# Nanobody substitutions at a methyltransferase surface

A phenylalanine on a strand of the target, a methyltransferase, lies among the residues covered by the starting design, a 118-residue nanobody (VHH). Around it, strands, helices and loops present a mix of hydrophobic and charged side chains.

Target sequence: MKGCFNDLLIRIQLKTRYRTIDKIFSHLTSEEKITFISLARSSEGMFVEIGSYLGSSSCFIAEGIQQSEKKSHLFCIDTWQNDAMSEGNKDTYKEFLNNTREYKNIISPLRGWSYDVAENFDKKVDFIFIDGDHSYEGVKKDVDLWIPKLNPGALVVMHDIGWAEGVQRVVMEDIAPMAKCEGRLPNLYWARI

Starting nanobody: QVQLVETGGGLVQPGGSLKLSCAASGSLSSFDFLGWYRQAPGKQRELVATMLGKLILFSEDSVKGRFTISRDNAKNTVYLQMNSLKPEDTAVYYCNALDTSDSFENYWGQGTQVTVSS

Structure prediction before any mutation:
Amino acid sequence: MKGCFNDLLIRIQLKTRYRTIDKIFSHLTSEEKITFISLARSSEGMFVEIGSYLGSSSCFIAEGIQQSEKKSHLFCIDTWQNDAMSEGNKDTYKEFLNNTREYKNIISPLRGWSYDVAENFDKKVDFIFIDGDHSYEGVKKDVDLWIPKLNPGALVVMHDIGWAEGVQRVVMEDIAPMAKCEGRLPNLYWARI
Amino acid sequence: QVQLVETGGGLVQPGGSLKLSCAASGSLSSFDFLGWYRQAPGKQRELVATMLGKLILFSEDSVKGRFTISRDNAKNTVYLQMNSLKPEDTAVYYCNALDTSDSFENYWGQGTQVTVSS
């Protein structure tokens, strides 16, 4: 049966080759993790991630950059103030730093709001992963601020398309119309523009 | 290509101040991303402050308001003014510049030791 064989190969890679970074808590599926490596490996230059949380996707993207052997850098933008947890010591920043430590030459954290960083970010972008606020207003704001910064041929990656209506709407209205080619998994969408 | 050299570290009592300097061997005017990192014993190197154009970002609230990052392009120098120093600020401090125009090379200084102790 197709799918069963592919899933087994992916699980083997994650438990062997990528064992250390696969241990980082995330909501990513095994296939999404490997897909991030492939998408990152196919790109070169300026990479931006909005919404890094504990650094799982950050590590899989950085691994793809490393495997490409091209000159590239990943900026991870997050406040790392997790509102979903109880009050007190809910700062996830130090956990992110620990989880991403093997990629410290590839990853630079930018601790702040996406809109503040965007206002001062004047370089063009070759790869962007938008994974911040999943509401329509939040996703739309990030897209409106960052899409004008993309180079021709840049890759746009969106998560939560399988359930988040705000993300689905932004993909349909703002990203897909400009895509030269696109791909998807049940919960992940990407387009090259 | 740029070389970075930090100076200004030392031993200081809690509540004291230090100003770190990072002298560059070439022009800093083309670098959009300048920063200070620190590494305490047994810990990982962590970002303290960065300049992204006019935007200044701090890694923690505990340094915000006590530390100030600035640059002097005429002297090719980046500064970190550290006030109200605490024992927790004890670390080796590193200057960083990232070339985002061509090479994507990170340039690091050798570091300067800051020790806050009574």
């Amino acid at each position: 049966m197709k799918g069963c064989f592919n899933d087994l190969l992916i699980r083997i890679q994650l438990k062997t080759r990528y064992r250390t970074i696969d241990k980082i808590f995330s909501h990513l599926t095994s296939e999404e993790k490997i897909t991030f490596i492939s998408l990152a490996r196919s790109s070169e230059g300026m990479f931006v991630e909005i919404g890094s949380y504990l650094g799982s996707s950050s590590c899989f993207i950085a691994e793809g950059i490393q495997q490409s052997e091209k000159k590239s850098h990943l900026f991870c933008i997050d406040t790392w103030q997790n509102d979903a947890m109880s009050e007190g010591n809910k700062d996830t920043y130090k956990e992110f730093l620990n989880n991403t430590r093997e990629y410290k030459n590839i990853i630079s954290p930018l601790r702040g709001w996406s809109y503040d960083v965007a206002e001062n970010f004047d370089k063009k972008v070759d790869f962007i992963f938008i994974d911040g606020d999943h509401s329509y207003e939040g996703v739309k704001k990030d897209v409106d601020l960052w899409i004008p910064k993309l180079n021709p041929g840049a890759l746009v990656v969106m998560h939560d398309i399988g359930w988040a209506e705000g993300v689905q709407r932004v993909v349909m209205e703002d990203i897909a119309p400009m895509a030269k080619c696109e791909g998807r998994l049940p919960n992940l969408y990407w387009a090259r523009i | 290509q740029v070389q970075l050299v930090e100076t200004g570290g030392g031993l200081v009592q809690p509540g004291g101040s230090l100003k770190l300097s990072c002298a560059a061997s070439g022009s800093l005017s083309s670098f959009d991303f300048l920063g200070w990192y620190r590494q305490a014993p047994g810990k990982q190197r962590e970002l303290v402050a960065t300049m992204l154009g006019k935007l200044i970002l701090f890694s923690e609230d505990s340094v915000k308001g006590r530390f100030t990052i600035s640059r002097d392009n005429a002297k090719n120098t980046v500064y970190l003014q550290m006030n109200s120093l605490k024992p927790e600020d004890t670390a080796v401090y590193y200057c960083n510049a990232l070339d985002t125009s061509d090479s994507f090379e990170n340039y690091w200084g050798q570091g300067t030791q800051v020790t806050v102790s009574s």

Nothing here is measured in the lab: every structure and every effect on binding is computed. Each round makes substitutions in the template, the best binder so far. Numbering runs sequentially along each chain and follows no antibody scheme.

## 1. Asp102→Gly/Asn106→Gln

In CDR3, Asp102 grazes target Lys71, and Asn106 grazes target His73 and Asn105. With glycine and glutamine in their places, the predicted outcome is an improvement, and both enter the template.

Gly102 stays marginal, while Gln106 hydrogen-bonds to the backbone of target Lys104. Glutamine's longer reach may help, but the two substitutions cannot be credited separately.

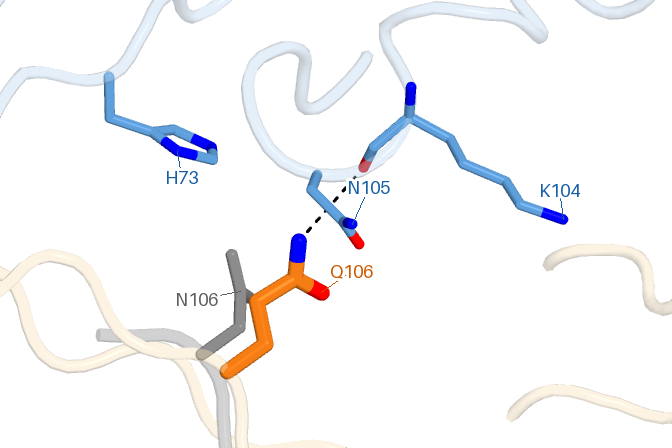
Asn106→Gln, with the old side chain gray, the new one orange, and target His73, Lys104 and Asn105 blue. Here and below, any dashes link polar atoms that lie close in one sampled model; only those that persist from model to model count as bonds in the text.

## 2. Asp32→Leu

Asp32 in CDR1 forms a salt bridge with target Lys123 and, in the starting model, sits near the like-charged target Asp122. The leucine variant's modelled interaction gains strength, and it becomes the template.

Leu32 rests against target Phe121 and Lys123. Hydrophobic contact, perhaps with relief of charge repulsion, seems worth more here than the salt bridge.

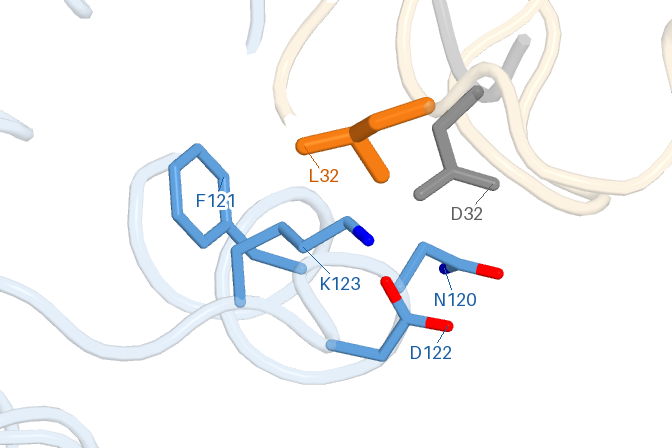
Asp32→Leu beside target Phe121, Asp122 and Lys123.

## 3. Leu55→Ser/Ser59→His

In CDR2, Leu55 lies on the target helix bearing Asp116, Val117 and Asn120. Ser59 touches target Tyr93 and makes a backbone hydrogen bond to target Arg111. Together, serine at 55 and histidine at 59 hurt predicted binding badly.

Ser55 makes only a hydrogen bond to target Asn120, and His59 finds no lasting partner. Either loss of contact could explain the drop.

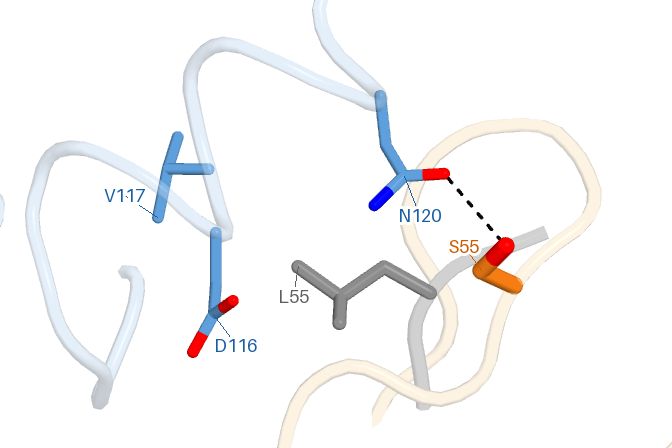
Leu55→Ser beside target Asp116, Val117 and Asn120.

## 4. Leu98→Asn

Leu98 in CDR3 sits against target His73 and Phe75. The asparagine variant is predicted to underperform the template.

Asn98 hydrogen-bonds to the histidine but leaves the phenylalanine. A polar bond apparently does not repay the loss of nonpolar cover over these rings.

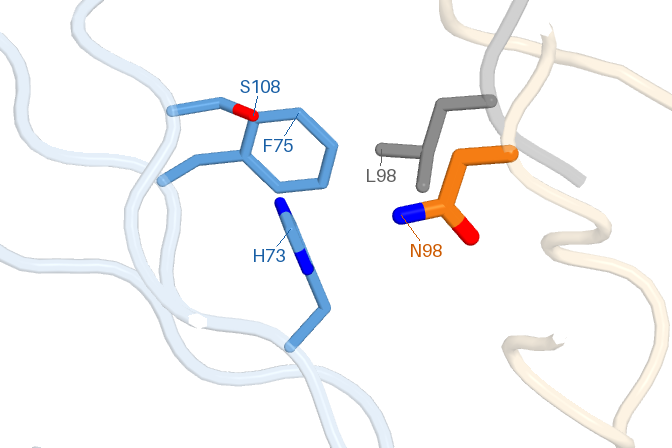
Leu98→Asn beside target His73, Phe75 and Ser108.

## 5. Phe33→Met/Gln106→Glu

Phe33 in CDR1 contacts target Phe75, Ser108 and Leu110, while the binder's Gln106 now only skims target His73, Lys104 and Asn105. Taken together, the substitutions appear neutral for computed binding and are not kept.

Met33 reaches the same residues, suggesting that the ring is dispensable. Glu106 holds no stable contact.

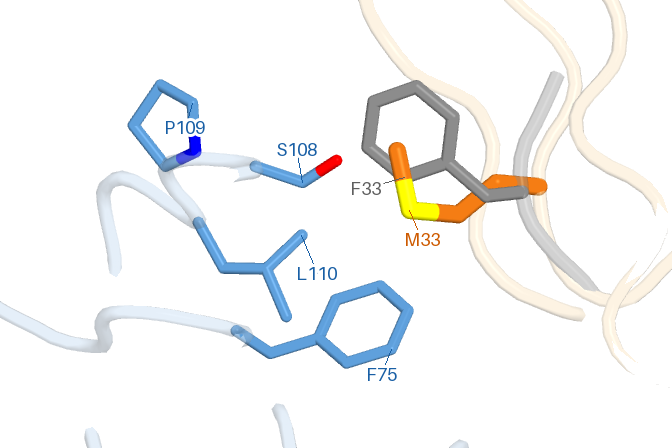
Phe33→Met beside target Phe75, Ser108 and Leu110.

## 6. Ser30→Ile

Ser30 in CDR1 brushes target Lys123. With isoleucine there, the predicted outcome is no change, and the template stands.

Ile30 does not settle against the target, so this position probably lies outside the working interface.

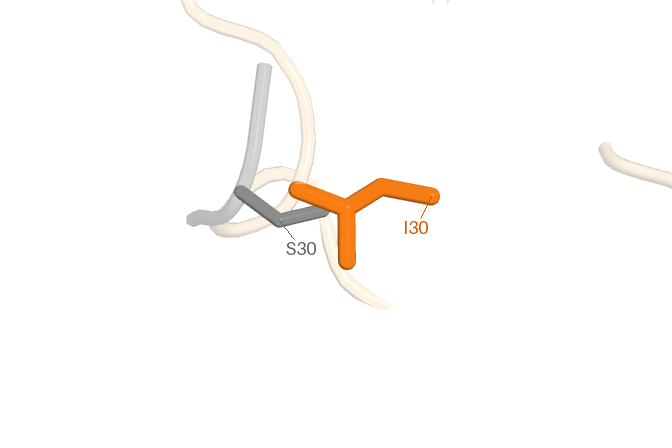
Ser30→Ile, with no target residue near enough to draw.

## 7. Leu57→Gln/Gly102→Ile

Leu57 in CDR2 lies along target strand residues Leu110 and Arg111, and the binder's Gly102 grazes target Lys71. The variant's modelled interaction loses strength against the template.

Gln57 keeps both partners and bonds to the arginine's backbone, while Ile102 remains peripheral. Binder residues Leu52, Leu55 and Ser59 lose target Val117, Asp116 and Tyr93, respectively. A disturbed CDR2 may be the cause, though neither substitution is isolated.

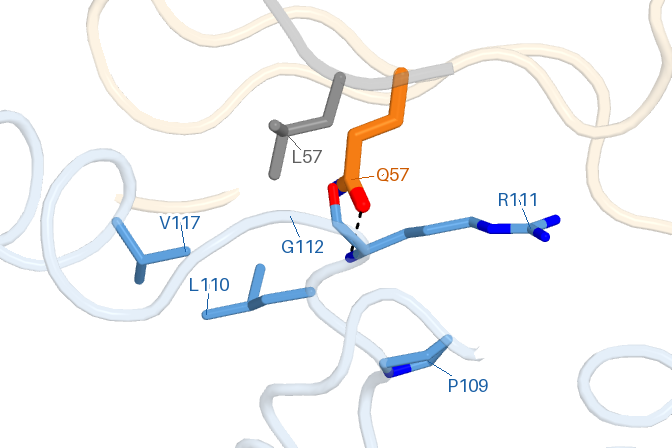
Leu57→Gln beside target Leu110, Arg111 and Val117.

## 8. Phe58→Tyr

Phe58 in CDR2 makes only glancing contact with target Arg111. Tyrosine neither helps nor hurts predicted binding and is not adopted.

Tyr58 is just as marginal, so its hydroxyl presumably finds nothing useful to do.

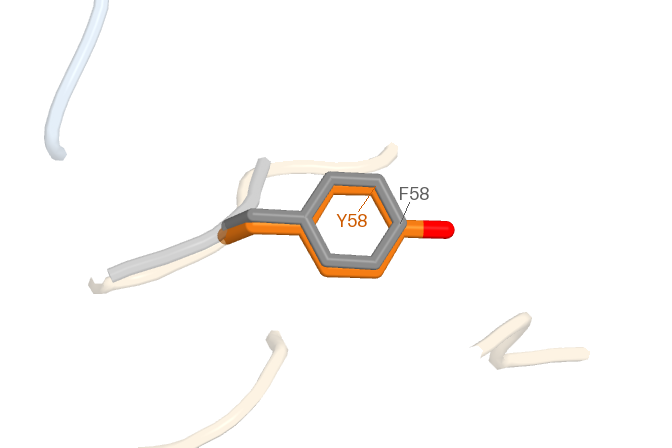
Phe58→Tyr, with no target residue within drawing range.

## 9. Leu55→Phe

The binder's Leu55 covers target Asp116, Val117 and Asn120, with a backbone hydrogen bond to the last. In the prediction, the phenylalanine variant falls far below the template.

Phe55 sits on target Glu119 and Asn120 without that bond, and the binder's Leu52 loses target Phe121. The ring seems to fit the helix poorly, suggesting that shape matters as well as hydrophobicity.

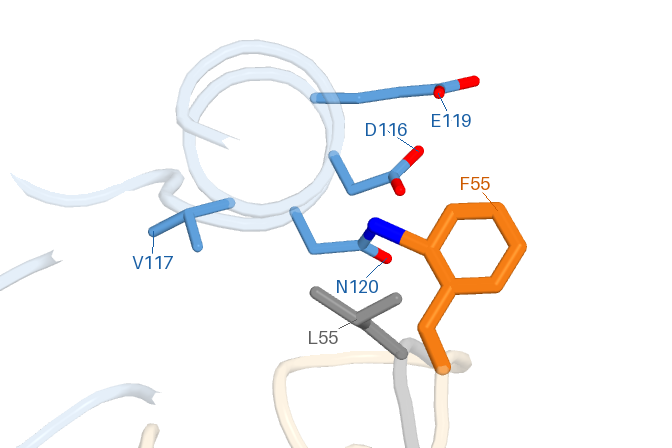
Leu55→Phe beside target Asp116, Val117, Glu119 and Asn120.

## 10. Phe33→Val

The binder's Phe33 spans target Phe75, Ser108 and Leu110. On its own, valine appears to favor computed binding, and it joins the template.

Val33 touches only target Phe75, so the contacts do not explain the gain. A compact side chain may simply be easier to accommodate.

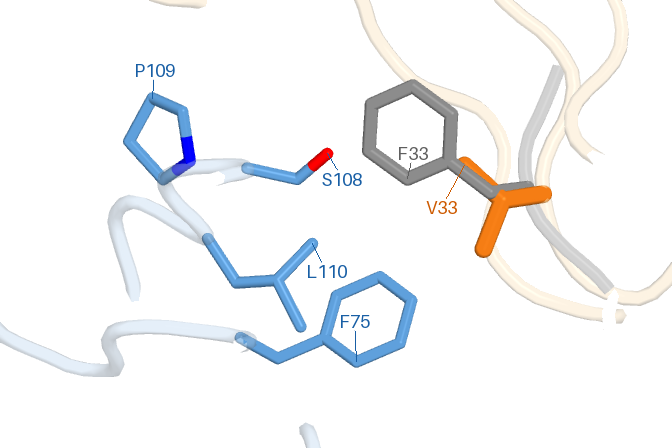
Phe33→Val beside target Phe75, Ser108 and Leu110.

## 11. Phe104→Asn

Phe104 in CDR3 nestles among target Gly45, Met46, Lys71, Ser72 and His73, where loops meet strands. With asparagine, the predicted outcome is a steep decline.

Asn104 hydrogen-bonds to the backbones of target Gly45 and Lys71 and touches target Ser72. These bonds apparently cannot replace the ring's broad contact surface.

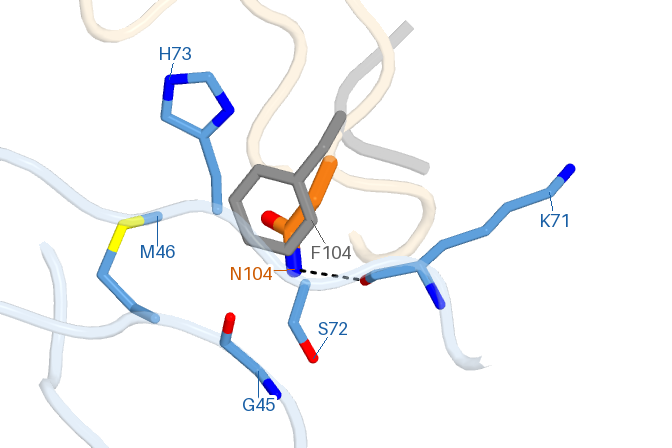
Phe104→Asn among target Gly45, Met46, Lys71, Ser72 and His73.

## 12. Leu52→Phe

Leu52 in CDR2 meets target Val117, Asn120 and Phe121. The phenylalanine variant's modelled interaction is weaker than the template's.

Phe52 keeps those partners and adds target Phe75 and Leu110, but binder residues Leu32 and Thr100 lose target Lys123 and Met46, respectively. The added bulk may nudge the other loops out of place.

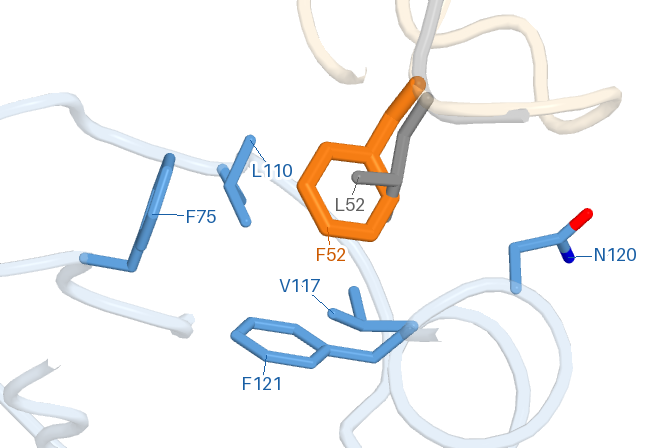
Leu52→Phe among target Phe75, Leu110, Val117, Asn120 and Phe121.

## 13. Leu52→Phe/Gly102→Asp

The same substitution of Leu52, which touches target Val117, Asn120 and Phe121, is paired with a return to aspartate at Gly102, near target Lys71. The pair hurts predicted binding.

The contacts shift as in round 12, and the binder's Thr100 also loses target Lys123. Asp102 hardly engages the target, so the ring is probably enough to explain the decline.

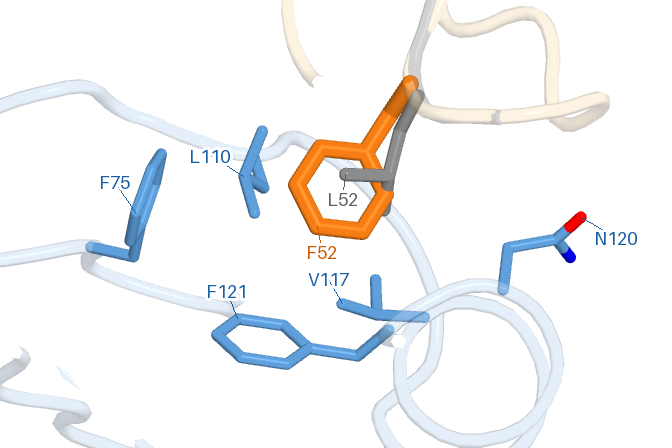
Leu52→Phe in the paired variant, among target Phe75, Leu110, Val117, Asn120 and Phe121.

## 14. Leu57→His/Gly102→Tyr

The binder's Leu57 rests on target Leu110, and its Gly102 skims target Lys71. This set is predicted to underperform the template by a wide margin.

His57 leaves the leucine for target Tyr93 and Arg111, hydrogen-bonding to the tyrosine, and the binder's Ser59 loses its hold on both. Tyr102 stays marginal. Displacement of Ser59 is a plausible cause, though the substitutions are not separated.

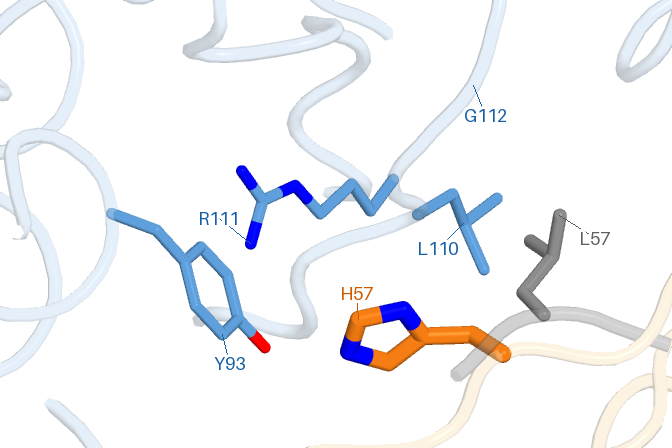
Leu57→His beside target Tyr93, Leu110 and Arg111.

## 15. Leu98→Glu

The binder's Leu98 covers target His73 and Phe75. Taken alone, glutamate appears to strongly disfavor computed binding.

Glu98 hydrogen-bonds to target His73 and Ser108 and still touches the phenylalanine, while CDR2 loses contacts with target Phe121 and Tyr93. As with asparagine, burying a polar group here is probably costly, and a charge more so.

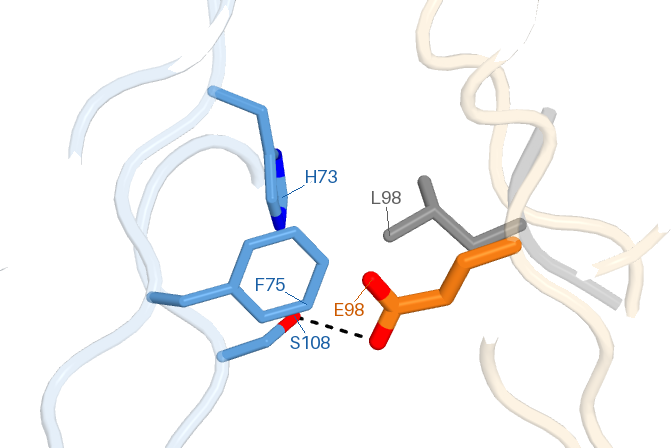
Leu98→Glu beside target His73, Phe75 and Ser108.

## 16. Ser59→Lys

The binder's Ser59 tucks against target Tyr93 and makes its backbone hydrogen bond to target Arg111. With lysine, the expected outcome for binding is a large decline.

Lys59 keeps neither contact, and binder residues Leu32 and Leu52 lose target Lys123 and Phe121, respectively. Like histidine in round 3, lysine may be too large to let the backbone approach.

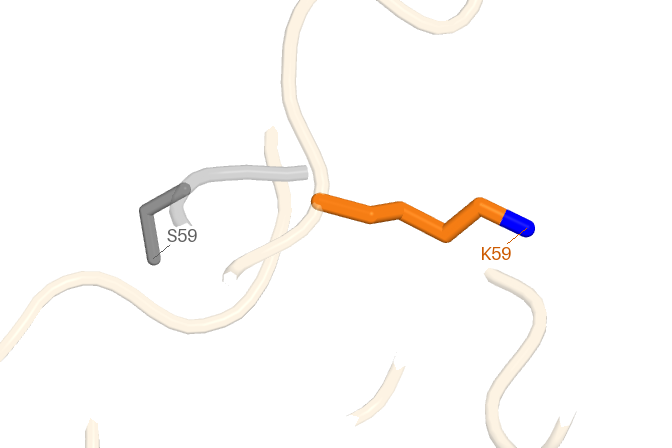
Ser59→Lys, with the old binder laid onto the new pose and no target residue near enough to draw.

## 17. Phe104→Leu

The binder's Phe104 contacts target Gly45, Met46, Lys71, Ser72 and His73. The leucine variant's modelled interaction is far weaker than the template's.

Leu104 loses target Lys71 and His73 while keeping the rest. Together with round 11, this suggests that the spot needs the breadth of a ring as well as nonpolar character.

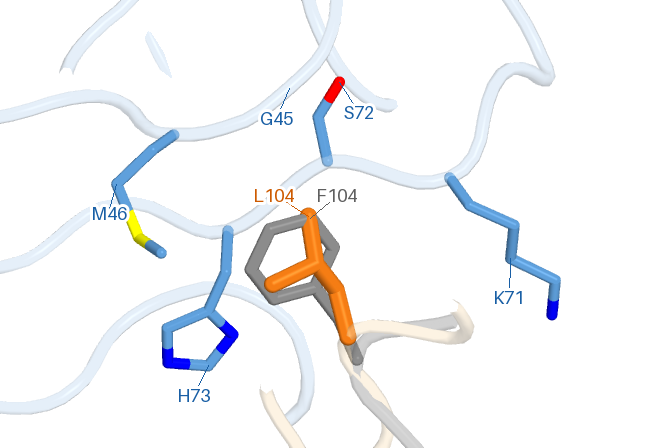
Phe104→Leu among target Gly45, Met46, Lys71, Ser72 and His73.

## What the predictions favor

The best design is the template from round 10, carrying Asp32→Leu/Phe33→Val/Asp102→Gly/Asn106→Gln. Its predicted binding is far better than the starting design's, and its interface is modelled with confidence.

Final nanobody: QVQLVETGGGLVQPGGSLKLSCAASGSLSSFLVLGWYRQAPGKQRELVATMLGKLILFSEDSVKGRFTISRDNAKNTVYLQMNSLKPEDTAVYYCNALDTSGSFEQYWGQGTQVTVSS

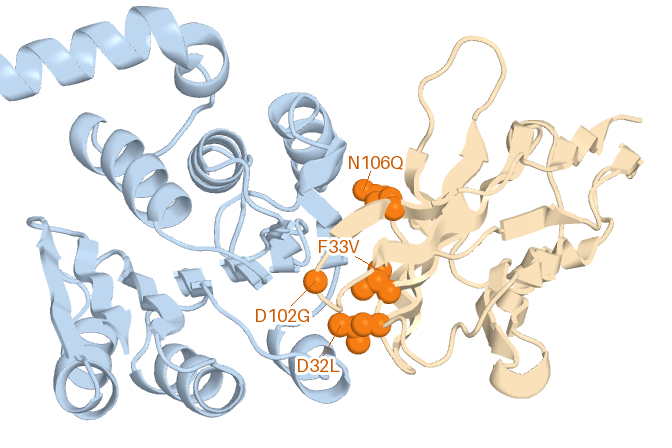
The final complex, with the target pale blue, the binder pale orange and the side chains that differ from the start as orange spheres.

The predictions favor a largely hydrophobic binder surface with closely matched side-chain sizes. In CDR3, that means phenylalanine at 104, between target Met46 and His73 and their adjoining loops, and leucine at 98, over target His73 and Phe75. Thr100 also contacts the target but is never varied. In CDR1, they favor leucine at 32 against target Phe121 and Lys123, and a compact valine at 33 on target Phe75.

In CDR2, they favor leucines at 52 and 55 against the target helix around Val117, leucine at 57 on target Leu110, and a small serine at 59 that preserves the backbone bond to target Arg111. The evidence at 57 comes only from paired substitutions, as does that for the peripheral Gly102 and Gln106. Binder positions 30 and 58 tolerate the substitutions tried.

The predictions argue against phenylalanine at binder positions 52 and 55, large side chains at 59, polar or charged ones at 98, and smaller ones at 104. On this surface, they consistently prefer well-fitted nonpolar contact to hydrogen bonds gained at its expense.